A nanobody against Ark11_0592, substitution by substitution

The starting design was a nanobody that lay along a helix of Ark11_0592, a nucleoid-associated protein from Ichthyocystis, with its framework resting against a neighbouring loop. All structures and binding outcomes here were computed, and none was measured.

Target sequence: MKGQLAVLMEQAQQMQENLKNMQDELGSVEVSGEAGEGLVKVVMTCRYTMKSIRIKKRALVDVDVLESLILSAYHDAFKKIEKAVQEKMGALTAGVQLPTDVFKMSL

Starting nanobody: QVQLQESGGGLVQAGGSLRLSCKASGISATFDLLTWYRQAPGKERELVALITKKGKVKTVDSVKGRFTISRDNVQNTVYLEMNNLKPEDTAVYYCNAYDHERFEYYWGQGTQVTVSS

Structure prediction before any mutation:
């Protein structure tokens, strides 16, 4: 009983460290989202920080067009971030077995 | 589930006209951005025209004056009127819809346009 609890606590501590390391790593991972085949391109980190936006002169025809392209490019980057985060979370949990109750408390 | 279906493609002689349609089904939404793209064999996909929710348009220079984009929000349909077609307009034409409310993009399957000289 006590030996099994110690193993569970060690696994929980390893999971917390892995999550912290993953979050730090994600802050360095960049994705690019675009709209209009590159009329607007945004670069974001996988912590959802926008690092840059590039707008081609051909996109500067109307404010509504430009605003729609920016939102669309952001959406594209956002979806790529979600995929990257999902893949990292899958990799993180693949090597660690946690009982359901401990996993729920860690979240 | 939202589906986009292009139609109106086909074979036409140079100087001819076609009207492409793209109808959205499975949702009643006013899309924030509707876009036509095309891809010729062995080439990268390129923008043709787009139209916003407010009806503002952008058409690329290579088709400006020949192609006109429009939308019907009641029917959830975007159109591309193509006039004075040239062999270089030969491509598969795709529609794309951005729905900000659902935070989703949707793509059609494409419709072939072939312009013979």
């Amino acid at each position: 009983m006590k030996g099994q609890l110690a193993v569970l606590m060690e696994q929980a501590q390893q999971m917390q460290e892995n999550l912290k390391n993953m979050q730090d790593e994600l802050g360095s991972v960049e994705v690019s989202g675009e709209a209009g085949e590159g009329l607007v391109k945004v670069v974001m980190t996988c912590r959802y920080t926008m690092k840059s936006i590039r707008i081609k002169k051909r996109a500067l025809v109307d404010v509504d067009v430009l605003e729609s392209l920016i939102l669309s490019a952001y959406h594209d980057a956002f979806k790529k971030i979600e995929k990257a985060v999902q893949e990292k979370m899958g990799a993180l949990t693949a090597g660690v077995q946690l009982p359901t109750d401990v996993f729920k408390m860690s979240l | 589930q939202v589906q986009l279906q292009e139609s109106g493609g086909g074979l036409v002689q140079a100087g001819g006209s076609l009207r492409l349609s793209c109808k959205a089904s499975g949702i009643s939404a006013t899309f924030d951005l509707l876009t036509w793209y095309r891809q010729a064999p062995g080439k990268e996909r390129e923008l043709v025209a787009l139209i916003t929710k407010k009806g503002k348009v952008k058409t690329v220079d290579s088709v400006k004056g020949r192609f006109t984009i429009s939308r019907d929000n009641v029917q959830n349909t975007v159109y591309l009127e193509m006039n004075n077609l040239k062999p270089e307009d030969t491509a598969v034409y795709y529609c794309n819809a951005y729905d900000h409310e659902r935070f989703e993009y949707y793509w059609g399957q494409g419709t072939q346009v072939t312009v013979s000289s």

Numbering is sequential along each chain and follows no antibody scheme. The nanobody's CDR2 covered the start of the helix, where the target presented acidic D62 and D64 beside hydrophobic L39, V61 and V65. L33 of CDR1 touched target S68, and CDR3 ran along the helix from target L71 to K79. In the framework, Y37 and L47 leaned on the target loop carrying G36, E37 and L39, while R45 formed a salt bridge with target E37. Each mutant was built on the best design up to that point, the current lead.

The first mutant combined L50M in CDR2 with Y105N in CDR3. L50 had touched target V65 and L69, and Y105 had rested on target H75. The pair was predicted to be neutral for binding and was not kept. M50 held only the L69 contact, while N105 still reached H75, suggesting some tolerance at both sites.

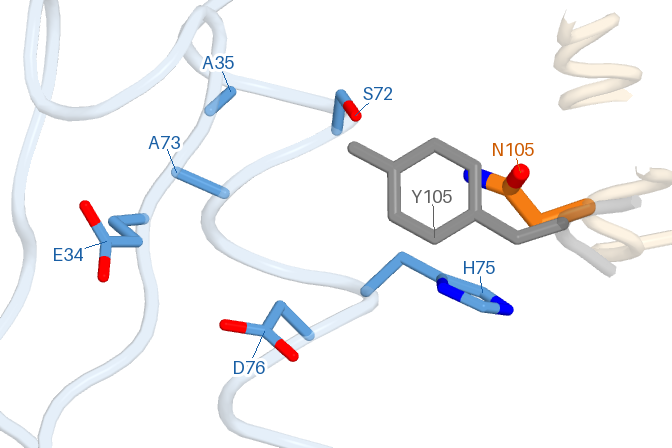
Y105N near target S72, H75 and D76, with the old side chain in gray, the new one in orange and target residues in blue. Each close-up shows one of several predicted models, with close polar atoms joined by dashes; the text follows the consensus of the predictions, so the two can differ.

Next, L33S shortened the residue on target S68, and K56E reversed a CDR2 charge lying against target D62 and D64. The current lead was expected to remain the better binder. The mutant could not be placed reliably on the target. Repulsion between glutamate and the aspartates was a plausible cause, though losing the leucine may also have mattered.

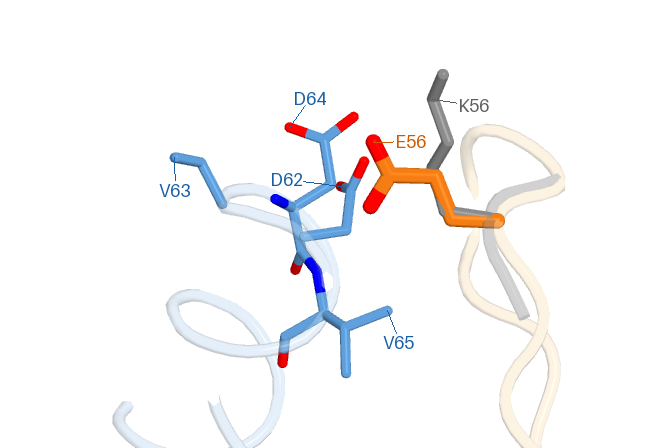
K56E, overlaid on the earlier pose, beside target D62, D64 and V65.

F103H changed a CDR3 residue that lay against target Y74, H75 and F78 and hydrogen-bonded to H75 through its backbone. The model indicated a weaker interface, so phenylalanine stayed. No dependable binding pose emerged, probably because a polar imidazole suited this largely hydrophobic patch poorly.

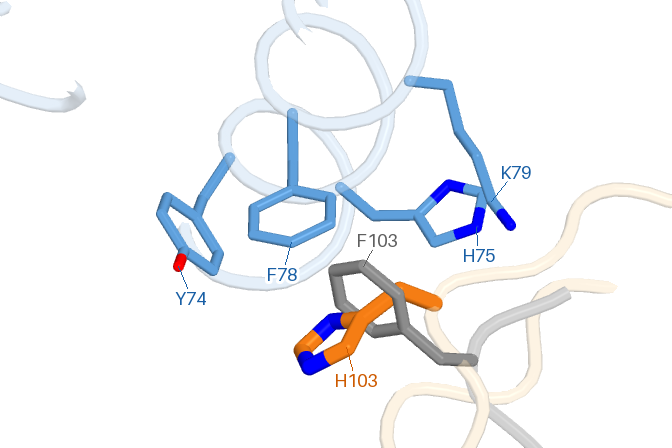
F103H, overlaid on the earlier pose, with target Y74, H75 and F78.

T52S removed a methyl group from a CDR2 residue touching target D64 and V65. Predicted binding worsened, and the substitution was dropped. The mutant's placement was uncertain, but since serine retains the hydroxyl, the loss presumably lay in threonine's packing or in the restraint imposed by its branched side chain.

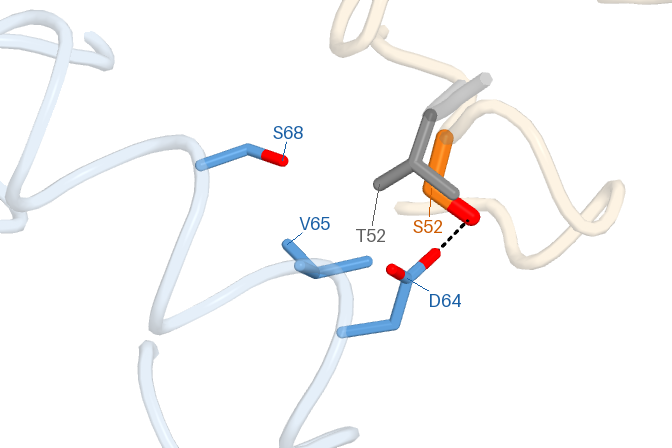
T52S beside target D64, V65 and S68.

Y98D put a short acidic side chain in CDR3 where a ring had covered target L71, S72 and H75. Predicted affinity rose sharply, and this mutant became the current lead. D98 hydrogen-bonded to target S72 and H75. Nearby, binder H100 gained a contact with target S68 and a hydrogen bond to S72, and the backbone of binder F103 bonded to target K79. A compact hydrogen-bond acceptor apparently matched this polar spot and let the loop settle against the helix.

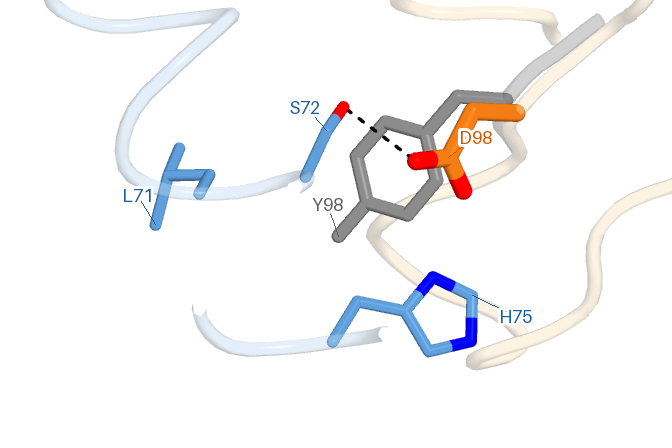
Y98D with target L71, S72 and H75.

On that background, Y105L exchanged the tyrosine on target H75 for a purely aliphatic side chain. This was predicted to be detrimental and was not retained. L105 touched target H75 and D76, binder L33 reached target L69, and binder Y37 hydrogen-bonded to the backbone of target G36. Those gains did not explain the result, although leucine may have been a poor neighbour for the charged D76.

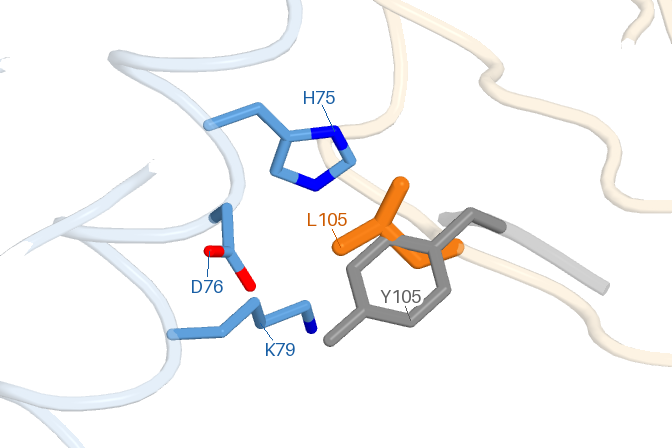
Y105L near target H75, D76 and K79.

V57I slightly enlarged a CDR2 residue that only grazed target V61 and V65. The mutant was expected to roughly match the current lead, which stayed in place. Isoleucine made the same glancing contacts, so the extra carbon probably had little to engage.

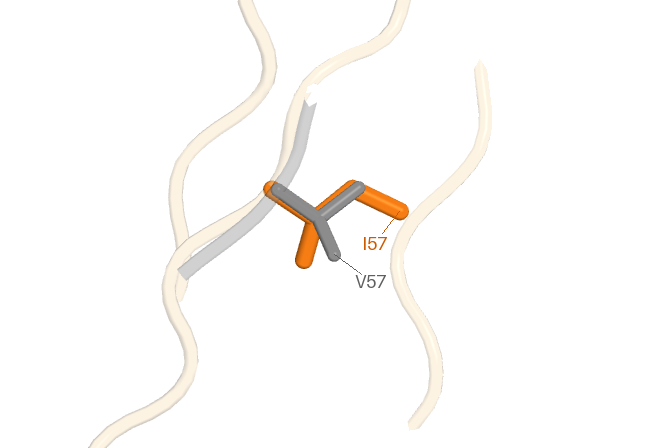
V57I, with no target residue close enough to be drawn.

D98K and E104D came together in CDR3. D98 had hydrogen-bonded to target S72 and H75, while E104 had made a backbone hydrogen bond to target H75 and a salt bridge with K79. The modelled interface weakened, and both were discarded. K98 merely rested on S72, and D104 made no consistent contact. Lysine cannot accept hydrogen bonds as aspartate does, and the shorter acid may have fallen short of K79, so either could have been responsible.

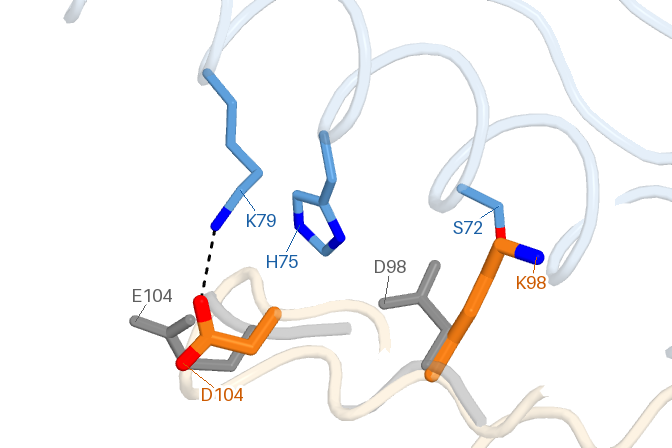
D98K and E104D with target S72, H75 and K79.

Another mutant replaced that same hydrogen-bonding aspartate through D98V, and the tyrosine on target H75 through Y105E. Computed binding worsened, leaving the current lead unchanged. The nanobody shifted, with V98 only brushing target S68 and S72, and E105 reaching target A35 and the G36 backbone. Binder E44 found a salt bridge with target K56, but binder T52 lost its contact with target V65 and a hydrogen bond it had been making to D64. Losing the polar anchor, or bringing an acid near target D76, may have driven the move.

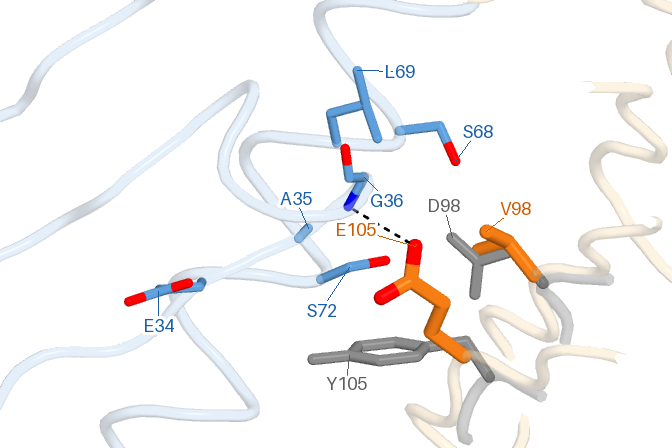
D98V and Y105E near target A35, G36, S68 and S72, with the old binder overlaid on the new pose.

L33D introduced a charge where leucine now skimmed target S68, L69 and S72, while D98N neutralized the partner of target S72 and H75. Predicted affinity fell steeply, and neither was carried forward. With no reliable pose to inspect, one could only suspect the cost of partly burying D33, poorer hydrogen bonds from N98, or both.

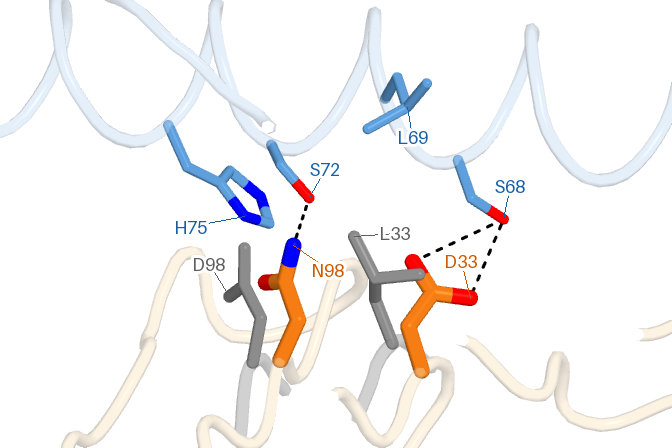
L33D and D98N with target S68, L69, S72 and H75.

D98Y restored the original tyrosine at target S72 and H75, and F103W enlarged the ring on target Y74, H75 and F78. The pair was predicted to be strongly detrimental and was rejected. No well-defined complex resulted. Undoing Y98D probably accounted for much of this, leaving tryptophan's own effect unknown.

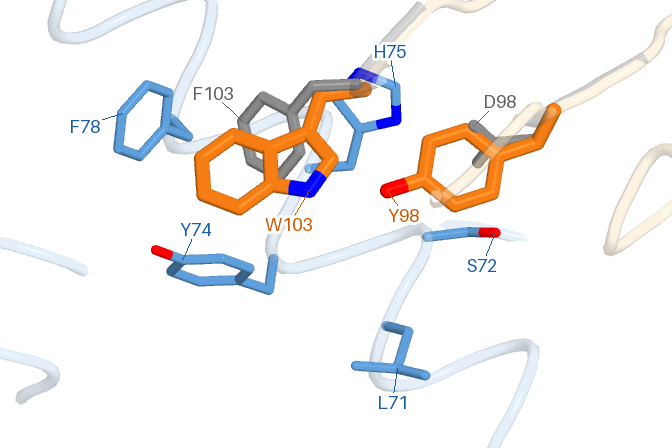
D98Y and F103W, overlaid on the earlier pose, with target S72, Y74, H75 and F78.

L33Y added bulk at the light contact with target S68, L69 and S72, while T52G removed the side chain that bonded to target D64 and touched V65. The current lead was expected to remain by far the better binder. The mutant's position was uncertain. Tyrosine may have crowded the helix, and glycine gave up even more of the threonine than serine had.

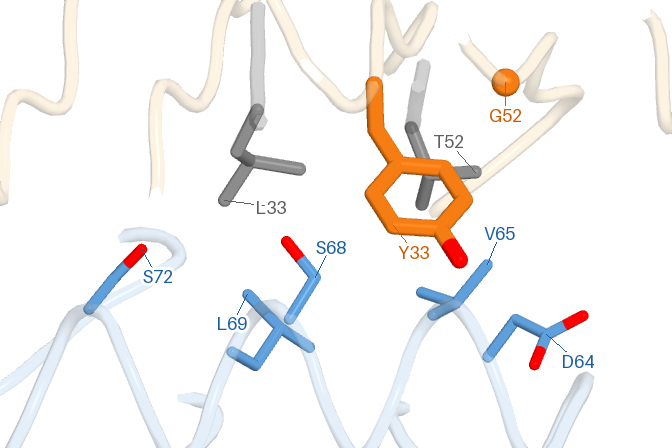
L33Y and T52G near target D64, V65, S68 and L69.

K58W in CDR2 was paired with H100L in CDR3. K58 had lain across target L39, R58 and V61 and bonded to the R58 backbone, while H100 had touched target S68 and L71 and bonded to S72. The model left the interface about as strong as before, and the pair was not adopted. W58 kept the backbone bond and the L39 and V61 contacts, and L100 met target L71 and H75. Modest packing gains, including binder L50 on target L69, may have offset the lost bond to S72.

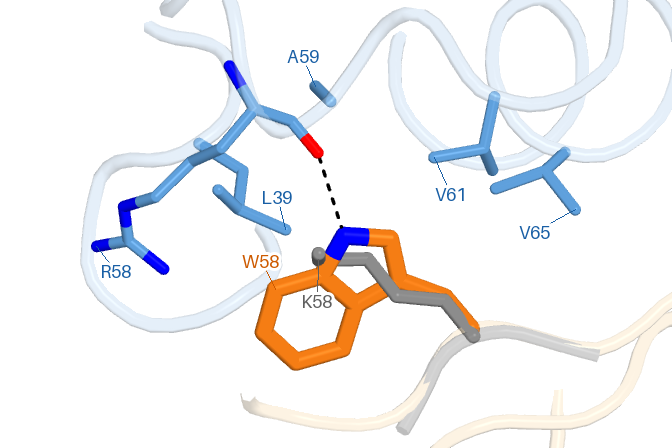
K58W beside target L39, R58, V61 and V65.

K54G removed a CDR2 lysine lying on target D64, and F103N put a small amide on the target's Y74, H75 and F78 patch. Binding worsened in the prediction, so both were set aside. G54 had no stable contact and N103 touched only H75. Binder T52 lost its hydrogen bond to target D64, although binder K56 gained a salt bridge with target D62. The result fitted the earlier hint that position 103 disfavored polar residues, but the glycine could also have loosened CDR2.

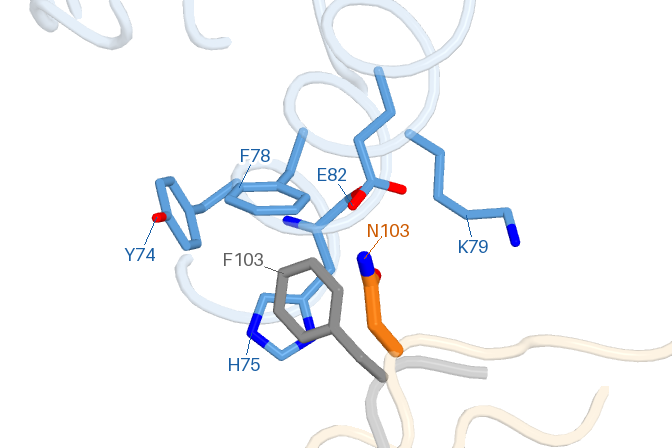
F103N with target Y74, H75, F78 and K79.

V57I, at the fringe of target V61 and V65, then reappeared alongside F103L at the same aromatic target patch. Predicted affinity went up, and both joined Y98D in the current lead. I57 remained peripheral. L103 gave up target Y74 and the backbone bond to K79, but held F78 and H75, including the backbone bond to the latter. Binder Y37 gained a hydrogen bond to the target G36 backbone, and binder R45 added packing against target E37. Since V57I alone had been neutral, F103L was the likelier cause, perhaps because a smaller hydrophobe let the framework seat more closely.

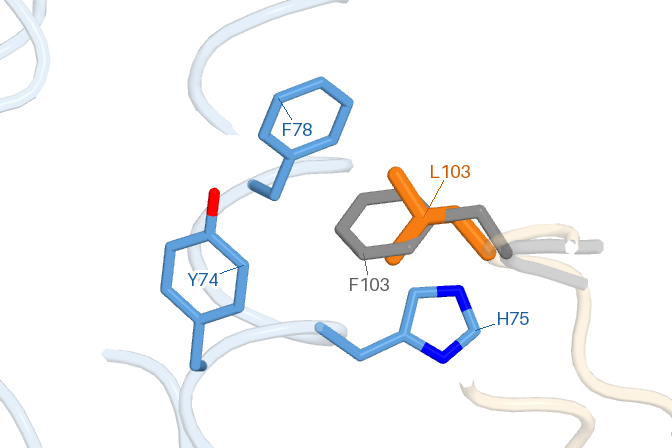
F103L beside target Y74, H75 and F78.

L33F placed an aromatic ring where leucine touched target S68. It was predicted to be severely detrimental, and leucine was retained. F33 spread across target S68, L69 and S72, but binder Y37 lost its hold on target G36, and binder L47 lost target L39. The ring seemed to act as a wedge, gaining local contact while lifting the framework away.

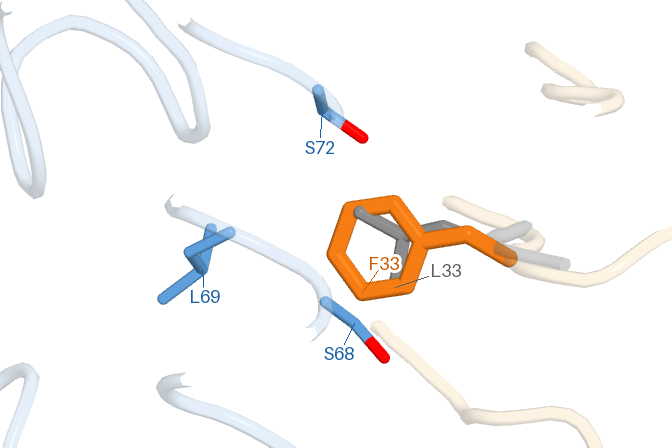
L33F with target S68, L69 and S72.

K58L replaced the lysine on target L39, R58 and V61, and Y105R replaced a tyrosine that by now touched target H75 and K79 and hydrogen-bonded to D76. The mutant was expected to outperform the current lead and took its place. L58 nestled against target L39, V61 and V65, while R105 formed a salt bridge with target D76 and bonded to the backbones of target E34 and S72. Binder D98, L103 and E104 lost their hydrogen bonds to target H75, though binder H100 now touched it. The better chemical matches apparently outweighed those losses, but neither substitution was tested alone.

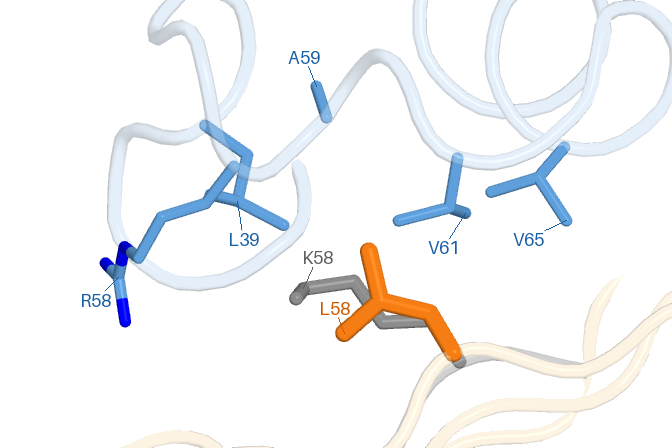
K58L among target L39, R58, V61 and V65.

That mutant was the best design overall, carrying V57I, K58L, Y98D, F103L and Y105R. Its interface was modelled with confidence, and it was predicted to bind far better than the starting nanobody.

Final nanobody: QVQLQESGGGLVQAGGSLRLSCKASGISATFDLLTWYRQAPGKERELVALITKKGKILTVDSVKGRFTISRDNVQNTVYLEMNNLKPEDTAVYYCNADDHERLERYWGQGTQVTVSS

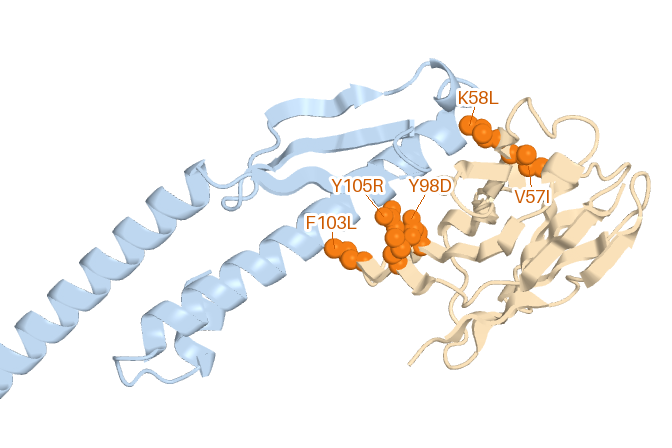
The whole final complex, with the target in pale blue, the nanobody in pale orange and side chains that differ from the start as orange spheres.

Taken together, the predictions favored a CDR3 matched to the changing chemistry along the target helix. The clearest preference was for aspartate at binder position 98, hydrogen-bonding to target S72. Position 103 favored a hydrophobe against target H75 and F78, with leucine apparently best among those tried. The best design also paired binder E104 with target K79 and binder R105 with target D76, and set binder L58 against target L39, V61 and V65, though none of these was isolated. Around them, the predictions supported keeping threonine at 52, probably the lysines at 54 and 56 beside the target's aspartates, and the framework's grip on the target loop.

They argued against polar residues at binder position 103, trimming the threonine at 52, replacing the aspartate at 98, and leucine or perhaps an acid at 105. Position 33 was best left as leucine, since every mutant that changed it fared worse, and the extra contact made by phenylalanine came at the expense of the framework's fit.